Substitutions in a minibinder against YubI

The target was the bacterial antirestriction protein YubI.

Target sequence: MYHARQTMLNVEESDRLSFLPDLFGNDFLAGEMQVYALAEKHITDYCGGFWHFIRIPEGGGYMMPDGDRFHLTNPDNWFDRSVSADAAGVIITALAINRRIWLHHERGDAALIRHLMLRESQLWNFIDSHDECAAIYAALD

Starting binder sequence: MESFSFLDLLEEAAEEIGGSPKTWKKSFRHYYEFLNPDGTIKDDIDPRTAEYIRRAFRQLIEFFERRQ

Computed backbone of the complex, before any changes:
Amino acid sequence: MYHARQTMLNVEESDRLSFLPDLFGNDFLAGEMQVYALAEKHITDYCGGFWHFIRIPEGGGYMMPDGDRFHLTNPDNWFDRSVSADAAGVIITALAINRRIWLHHERGDAALIRHLMLRESQLWNFIDSHDECAAIYAALD
Amino acid sequence: MESFSFLDLLEEAAEEIGGSPKTWKKSFRHYYEFLNPDGTIKDDIDPRTAEYIRRAFRQLIEFFERRQ
């Protein structure tokens, strides 16, 4: 059983090709787009770049921007802090999953909603053990 | 009859979700490397990658049919 490893995101292309469908279901293109759009919105001076795919041992995962630290803002809850790339990825991925759940709730796609809710739950369980959990909770509040 | 390439539709969908095509082009470089300028899949692309792109294209068409 693999634990999540950041170096695994430089694996063969076929390994990356399974991650987004596993995370977002048959919504994986819109899911990926949502992550990048939220990164541009919330990461100060965001200029794009490579994103790593991190699997969570208990299931699910998140996308993580390449880099060391990122300055995130969320005016809705007054969040304005610098966090690690890992924490930034968790925050942005959680926001993306939640936004996709709300969109599909309006459409009544019960199976996809159920899948995304599972991924959200798995990610939140992972957050509980994260070294930066306080900052992550503050960003998502 | 007006046709739009996969890349044109991808960029339009990204803008509707709130993204900027300028900044996420590097992140989506995968699609730009595997598609011809007319939006068709390049020759000799690995079959698994081609299937992934076709699935993404179907999702993109559905996106516009439903107006996400």

All structures and binding outcomes here were predicted by computation, not measured.

Given T49I+R66K in the first round, the variant was expected to bind about as well as the starting design. In the binder's third helix, Ile49 settled against target Leu17, which threonine had only grazed, while Lys66 gave up most of arginine's contact with target Arg107. The starting sequence remained the working design.

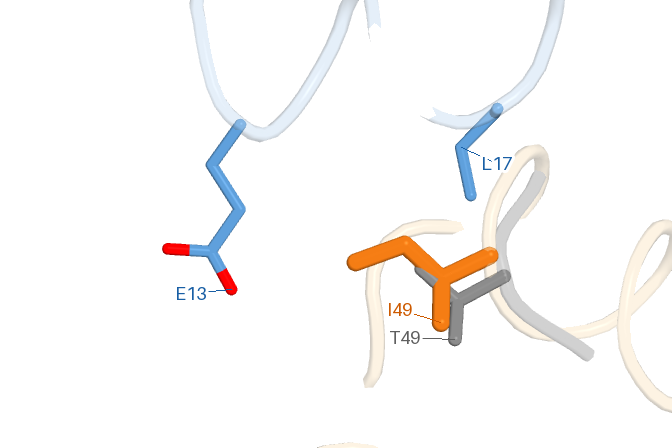
T49I near target Glu13 and Leu17, with the old side chain gray, the new one orange and target residues blue. In every panel, a dashed line is a polar contact in that particular model; some don't hold up in repeat predictions, and the text doesn't count them.

Consider S27Q, which was predicted to improve binding. In the second helix, serine had rested on target Tyr36 and hydrogen bonded to the target's Gly49 backbone. Glutamine kept both contacts, reached target Gly48 and hydrogen bonded to target Tyr46, so its longer polar side chain probably suited this loop better. S27Q was carried forward.

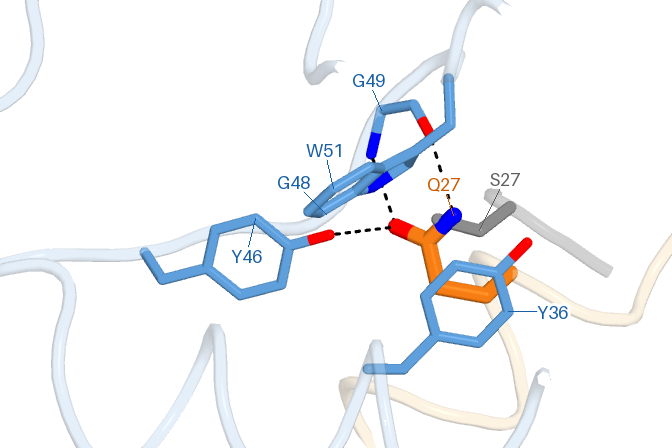
S27Q with target Tyr36, Tyr46, Gly48, Gly49 and Trp51.

The I17V+R55L variant was predicted to associate far less readily than the working design. In the first helix, Ile17 had covered target Ala30, Met33 and Gln34, whereas the shorter valine reached only Met33. Leu55 lay on target Phe28 as arginine had, but binder Gln59 lost a hydrogen bond to target Asn26. The round could not separate the two substitutions, and neither was kept.

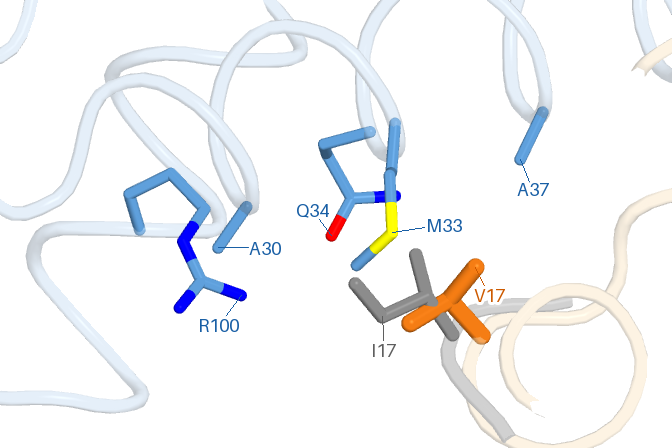
I17V with target Ala30, Met33, Gln34, Ala37 and Arg100.

Given A56V+L60P, binding was expected to fall far short of the working design. Binder Ala56 had touched target Phe28 and Leu29, while valine touched only Leu29. Pro60 lost leucine's hold on that same residue. Proline disrupts helices and valine might have crowded a close fit, so either could have contributed.

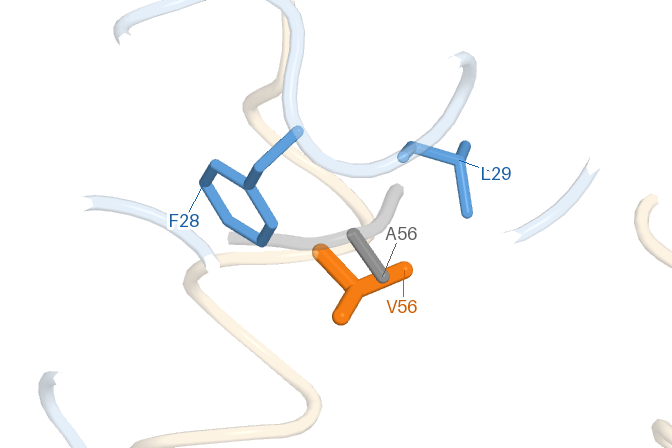
A56V with target Phe28 and Leu29, the old binder laid onto the new pose.

Consider Y31R, which worsened predicted binding. The binder's tyrosine had only brushed target Leu29 and Glu32, and arginine formed a salt bridge with Glu32. That gain did not explain the result, though an exposed charge pair may be worth less than an aromatic ring beside a hydrophobic patch.

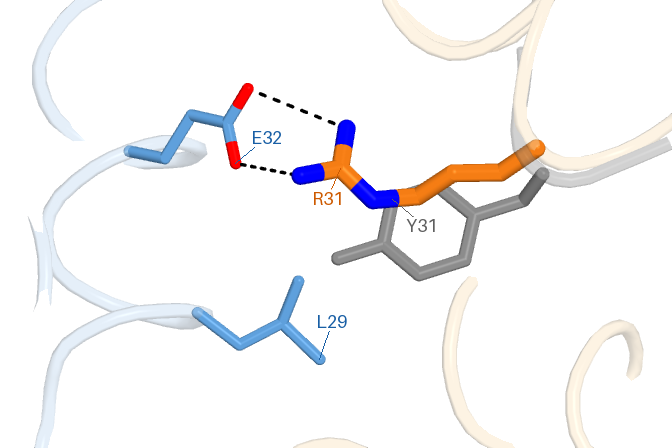
Y31R with target Leu29 and Glu32.

The L60N variant was predicted to associate far less readily than the working design. Binder Leu60 had nestled against target Leu29, and with asparagine the complex could not be modelled with confidence. Together with the proline variant, this suggested that position 60 needed a hydrophobic, helix-friendly residue.

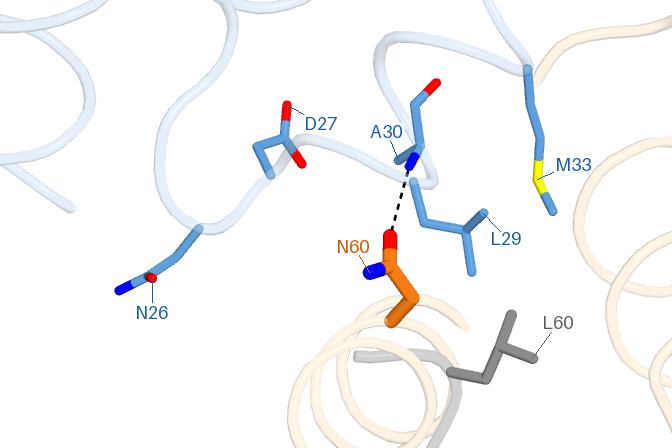
L60N with target Asn26, Asp27, Leu29, Ala30 and Met33.

Given K26L+Y52R, the variant was expected to bind less well than the working design. Binder Leu26 lost lysine's hydrogen bond to the target's Cys47 backbone. Tyr52 had lain across target Leu17, Pro21 and Phe28, a nonpolar surface that arginine scarcely engaged. The binder also shifted on the target, and either loss could have been responsible.

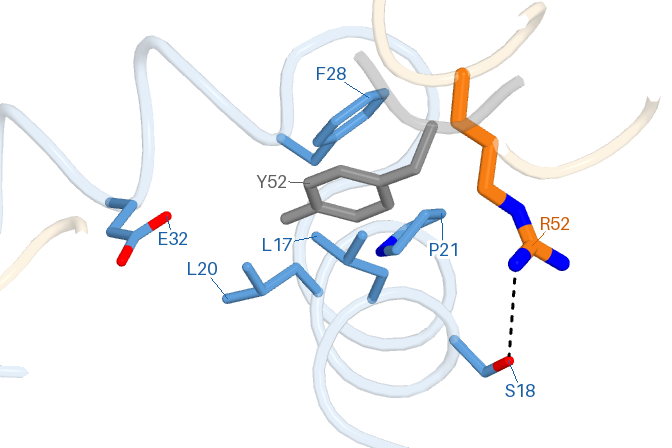
Y52R with target Leu17, Ser18, Leu20, Pro21, Phe28 and Glu32.

Consider F28Y+R66S, which left predicted binding about the same. Binder Phe28 had contacted target Leu29, Glu32, Met33 and Tyr36, and tyrosine retained Met33 and Tyr36. Ser66 hardly reached target Arg107. Another aromatic ring at 28 seemed tolerable, but the working design stayed unchanged.

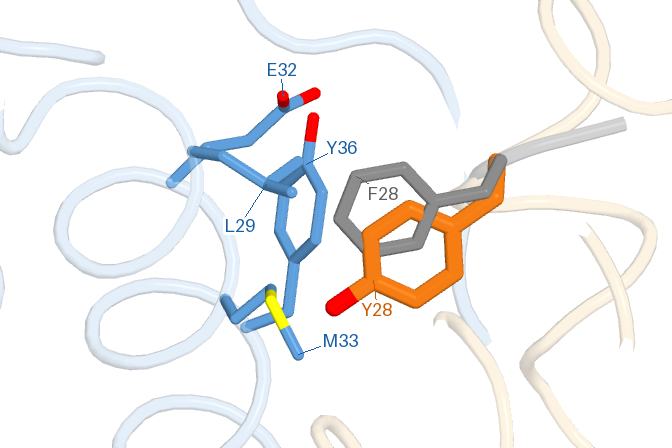
F28Y with target Leu29, Glu32, Met33 and Tyr36.

The A13Q+R66Q variant was predicted to associate far less readily than the working design. Binder Gln13 touched target Met33 as alanine had, Gln66 lost contact with the target, and hydrogen bonds to target Glu40 and Asn26 disappeared elsewhere. Since earlier pairs that replaced Arg66 had been neutral, crowding at position 13 was the likelier cause.

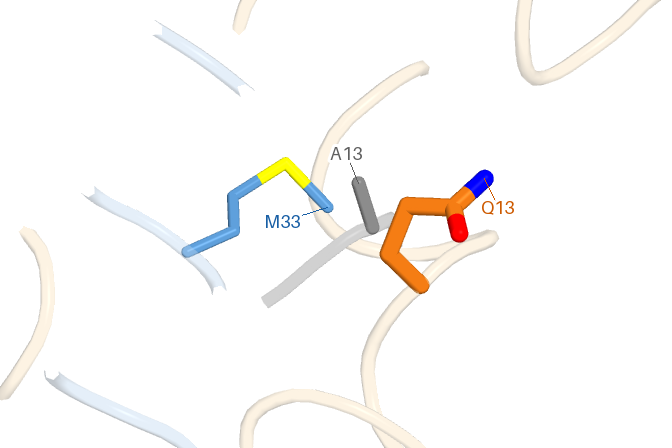
A13Q with target Met33, the old binder laid onto the new pose.

Given Q59H, binding was expected to fall short of the working design. Binder Gln59 had hydrogen bonded to target Asn26 and the nearby backbone. Histidine leaned on target Asn26 and Asp27 without those bonds, perhaps because its rigid ring fitted poorly against this loop.

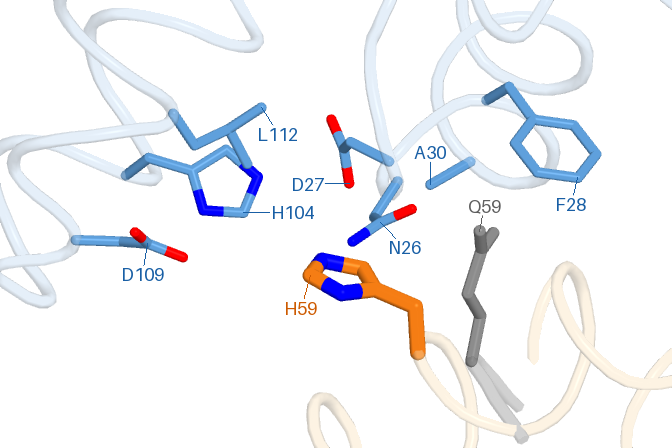
Q59H with target Asn26, Asp27, Phe28, Ala30, His104, Asp109 and Leu112.

Consider L10M+T23V, which improved predicted binding. Binder Met10 kept leucine's contact with target Met33 but left Leu29, which binder Phe6 now touched. Val23 traded threonine's hydrogen bond to target Glu40 for packing against Glu40 and Tyr46, and binder Gln27 lost its bond to Tyr46. Nonpolar contact may have outweighed the lost bonds, though neither substitution was tested alone. Both entered the working design.

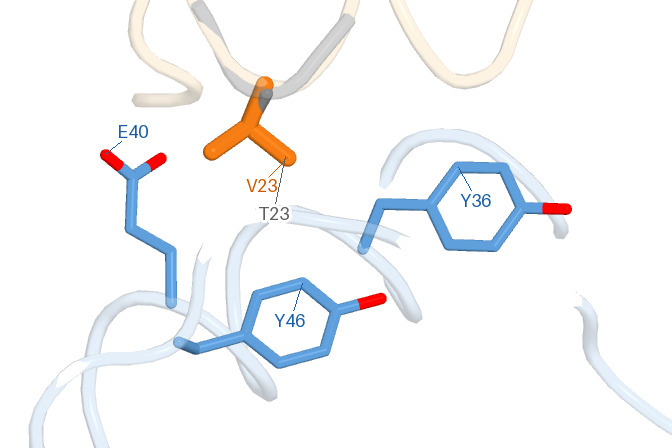
T23V with target Tyr36, Glu40 and Tyr46.

The A13I variant was predicted to associate less readily than the working design. Like alanine, isoleucine touched only target Met33, while distant binder residues Phe63 and Arg66 lost polar contacts with target Arg107 and Asp109, respectively. As with glutamine, extra bulk here may have pushed the binder out of place.

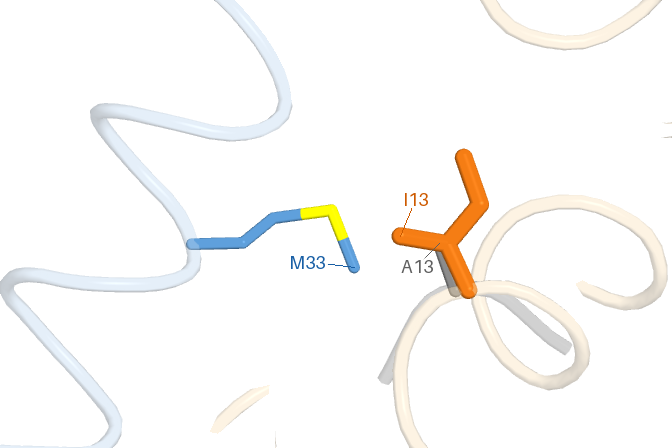
A13I with target Met33.

Given F28E, the variant was expected to bind less well than the working design. The binder's phenylalanine had spanned target Leu29, Glu32, Met33 and Tyr36, but glutamate made no lasting contact. A negative charge was probably unwelcome on a largely hydrophobic surface that already held Glu32.

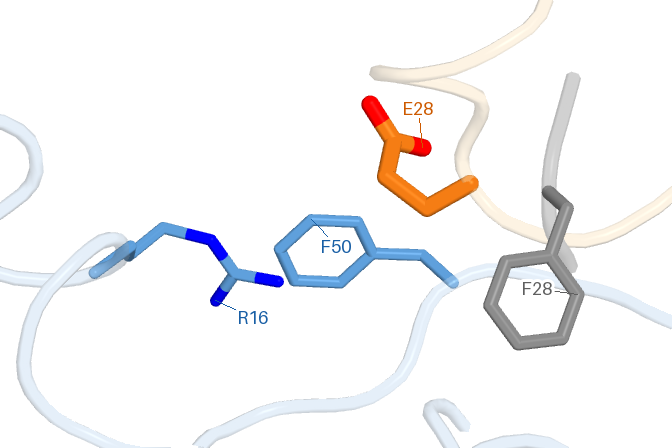
F28E with target Arg16 and Phe50, the old binder laid onto the new pose.

Consider F57H+Q59A, which was predicted to strengthen binding. Binder position 57 had no stable target contact before or after. Ala59 gave up glutamine's hydrogen bonds and simply rested on target Asn26, while binder Ala14 came to touch target Met33. Those bonds were evidently dispensable, and a small residue may have allowed a closer fit, though His57 could have contributed indirectly. Both were carried forward.

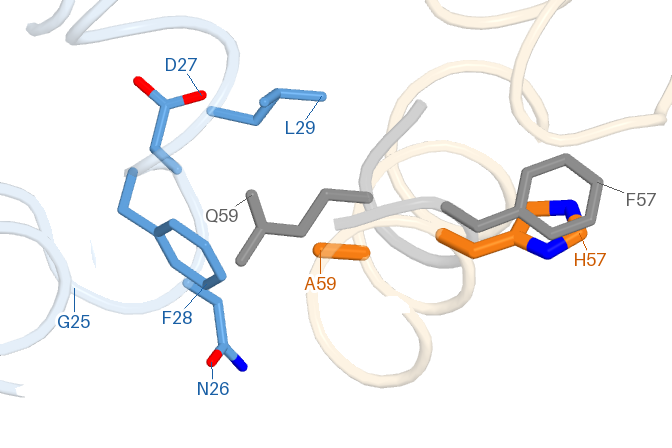
F57H+Q59A with target Gly25, Asn26, Asp27, Phe28 and Leu29.

The A56W variant was predicted to associate far less readily than the working design. Tryptophan touched target Phe28 and Leu29 just as alanine had, but binder Phe6 and Phe28 lost Leu29, and binder Ala59 lost target Asn26. The large ring probably wedged the surfaces apart, consistent with the earlier valine variant.

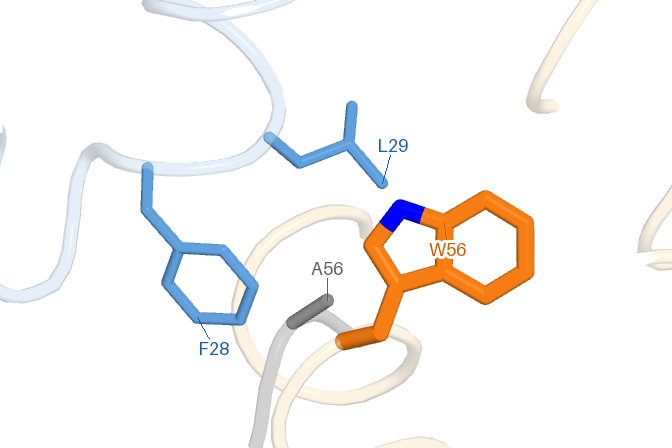
A56W with target Phe28 and Leu29.

Given I17V+F63L, the variant was expected to roughly equal the working design in binding. Binder Val17 kept target Met33 and Gln34 and exchanged Ala30 for Ala37. Leu63 held on to target Arg107 but lost phenylalanine's contacts with Leu103 and His104. Valine's tolerance here cast suspicion on R55L in the earlier pair, although the surrounding sequence had changed. Neither substitution was adopted.

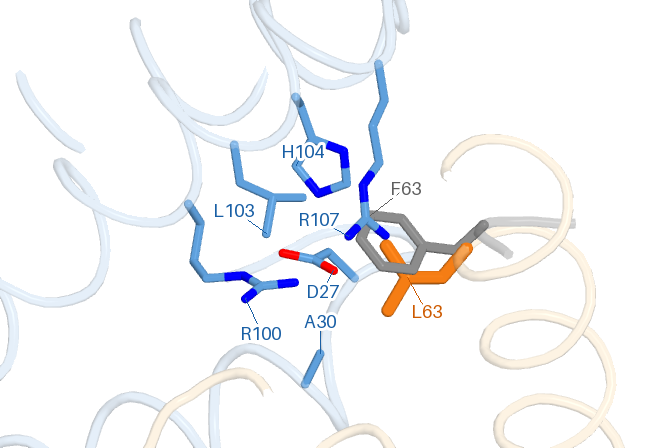
F63L with target Asp27, Ala30, Arg100, Leu103, His104 and Arg107.

Consider I17E+A59Y, which weakened predicted binding. Binder Glu17 formed a salt bridge with target Arg100 but lost isoleucine's packing on Ala30 and Gln34. Tyr59 added contact with target Asp27 and a hydrogen bond to His104. The new polar contacts apparently did not offset a charge beside target Met33, renewed bulk at 59, or both.

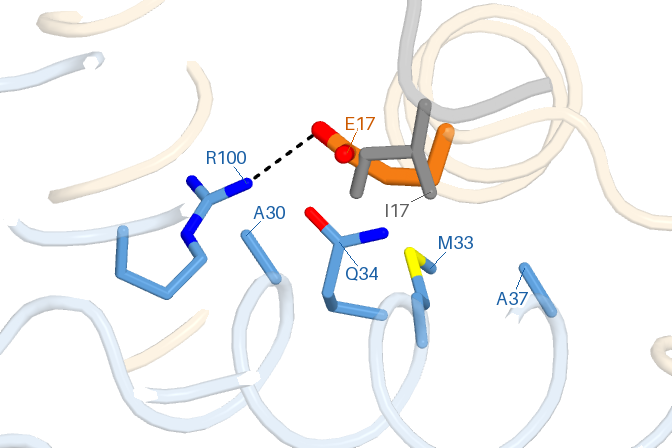
I17E with target Ala30, Met33, Gln34, Ala37 and Arg100.

The best design overall carried L10M+T23V+S27Q+F57H+Q59A and was predicted to bind far better than the starting design, with a confidently modelled interface.

Final binder sequence: MESFSFLDLMEEAAEEIGGSPKVWKKQFRHYYEFLNPDGTIKDDIDPRTAEYIRRAHRALIEFFERRQ

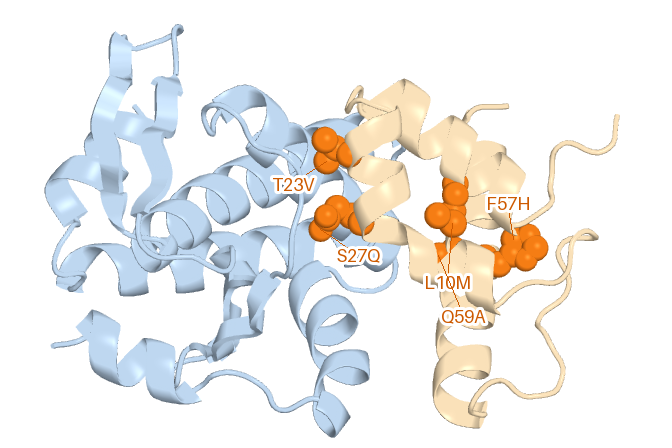
The whole final complex, with the target pale blue, the binder pale orange and side chains that differ from the start as orange spheres.

Overall, the predictions favored close nonpolar coverage of target Phe28, Leu29, Met33 and Tyr36. On the binder, this meant an aromatic residue at 28, leucine at 60 and alanine at the apparently tight positions 13 and 56. Paired substitutions also supported a branched hydrophobic residue at 17, tyrosine at 52 and alanine at 59. Toward target Glu40 and the Tyr46 loop, glutamine at 27 was favored, as was valine at 23 when combined with Met10. Positions 49, 63 and 66 appeared more forgiving.

The predictions disfavored bulk at 13 and 56, rings at 59, and asparagine or proline at 60. They also argued against exchanging hydrophobic or aromatic residues for charged ones at 17, 28, 31 and 52, even where a salt bridge resulted.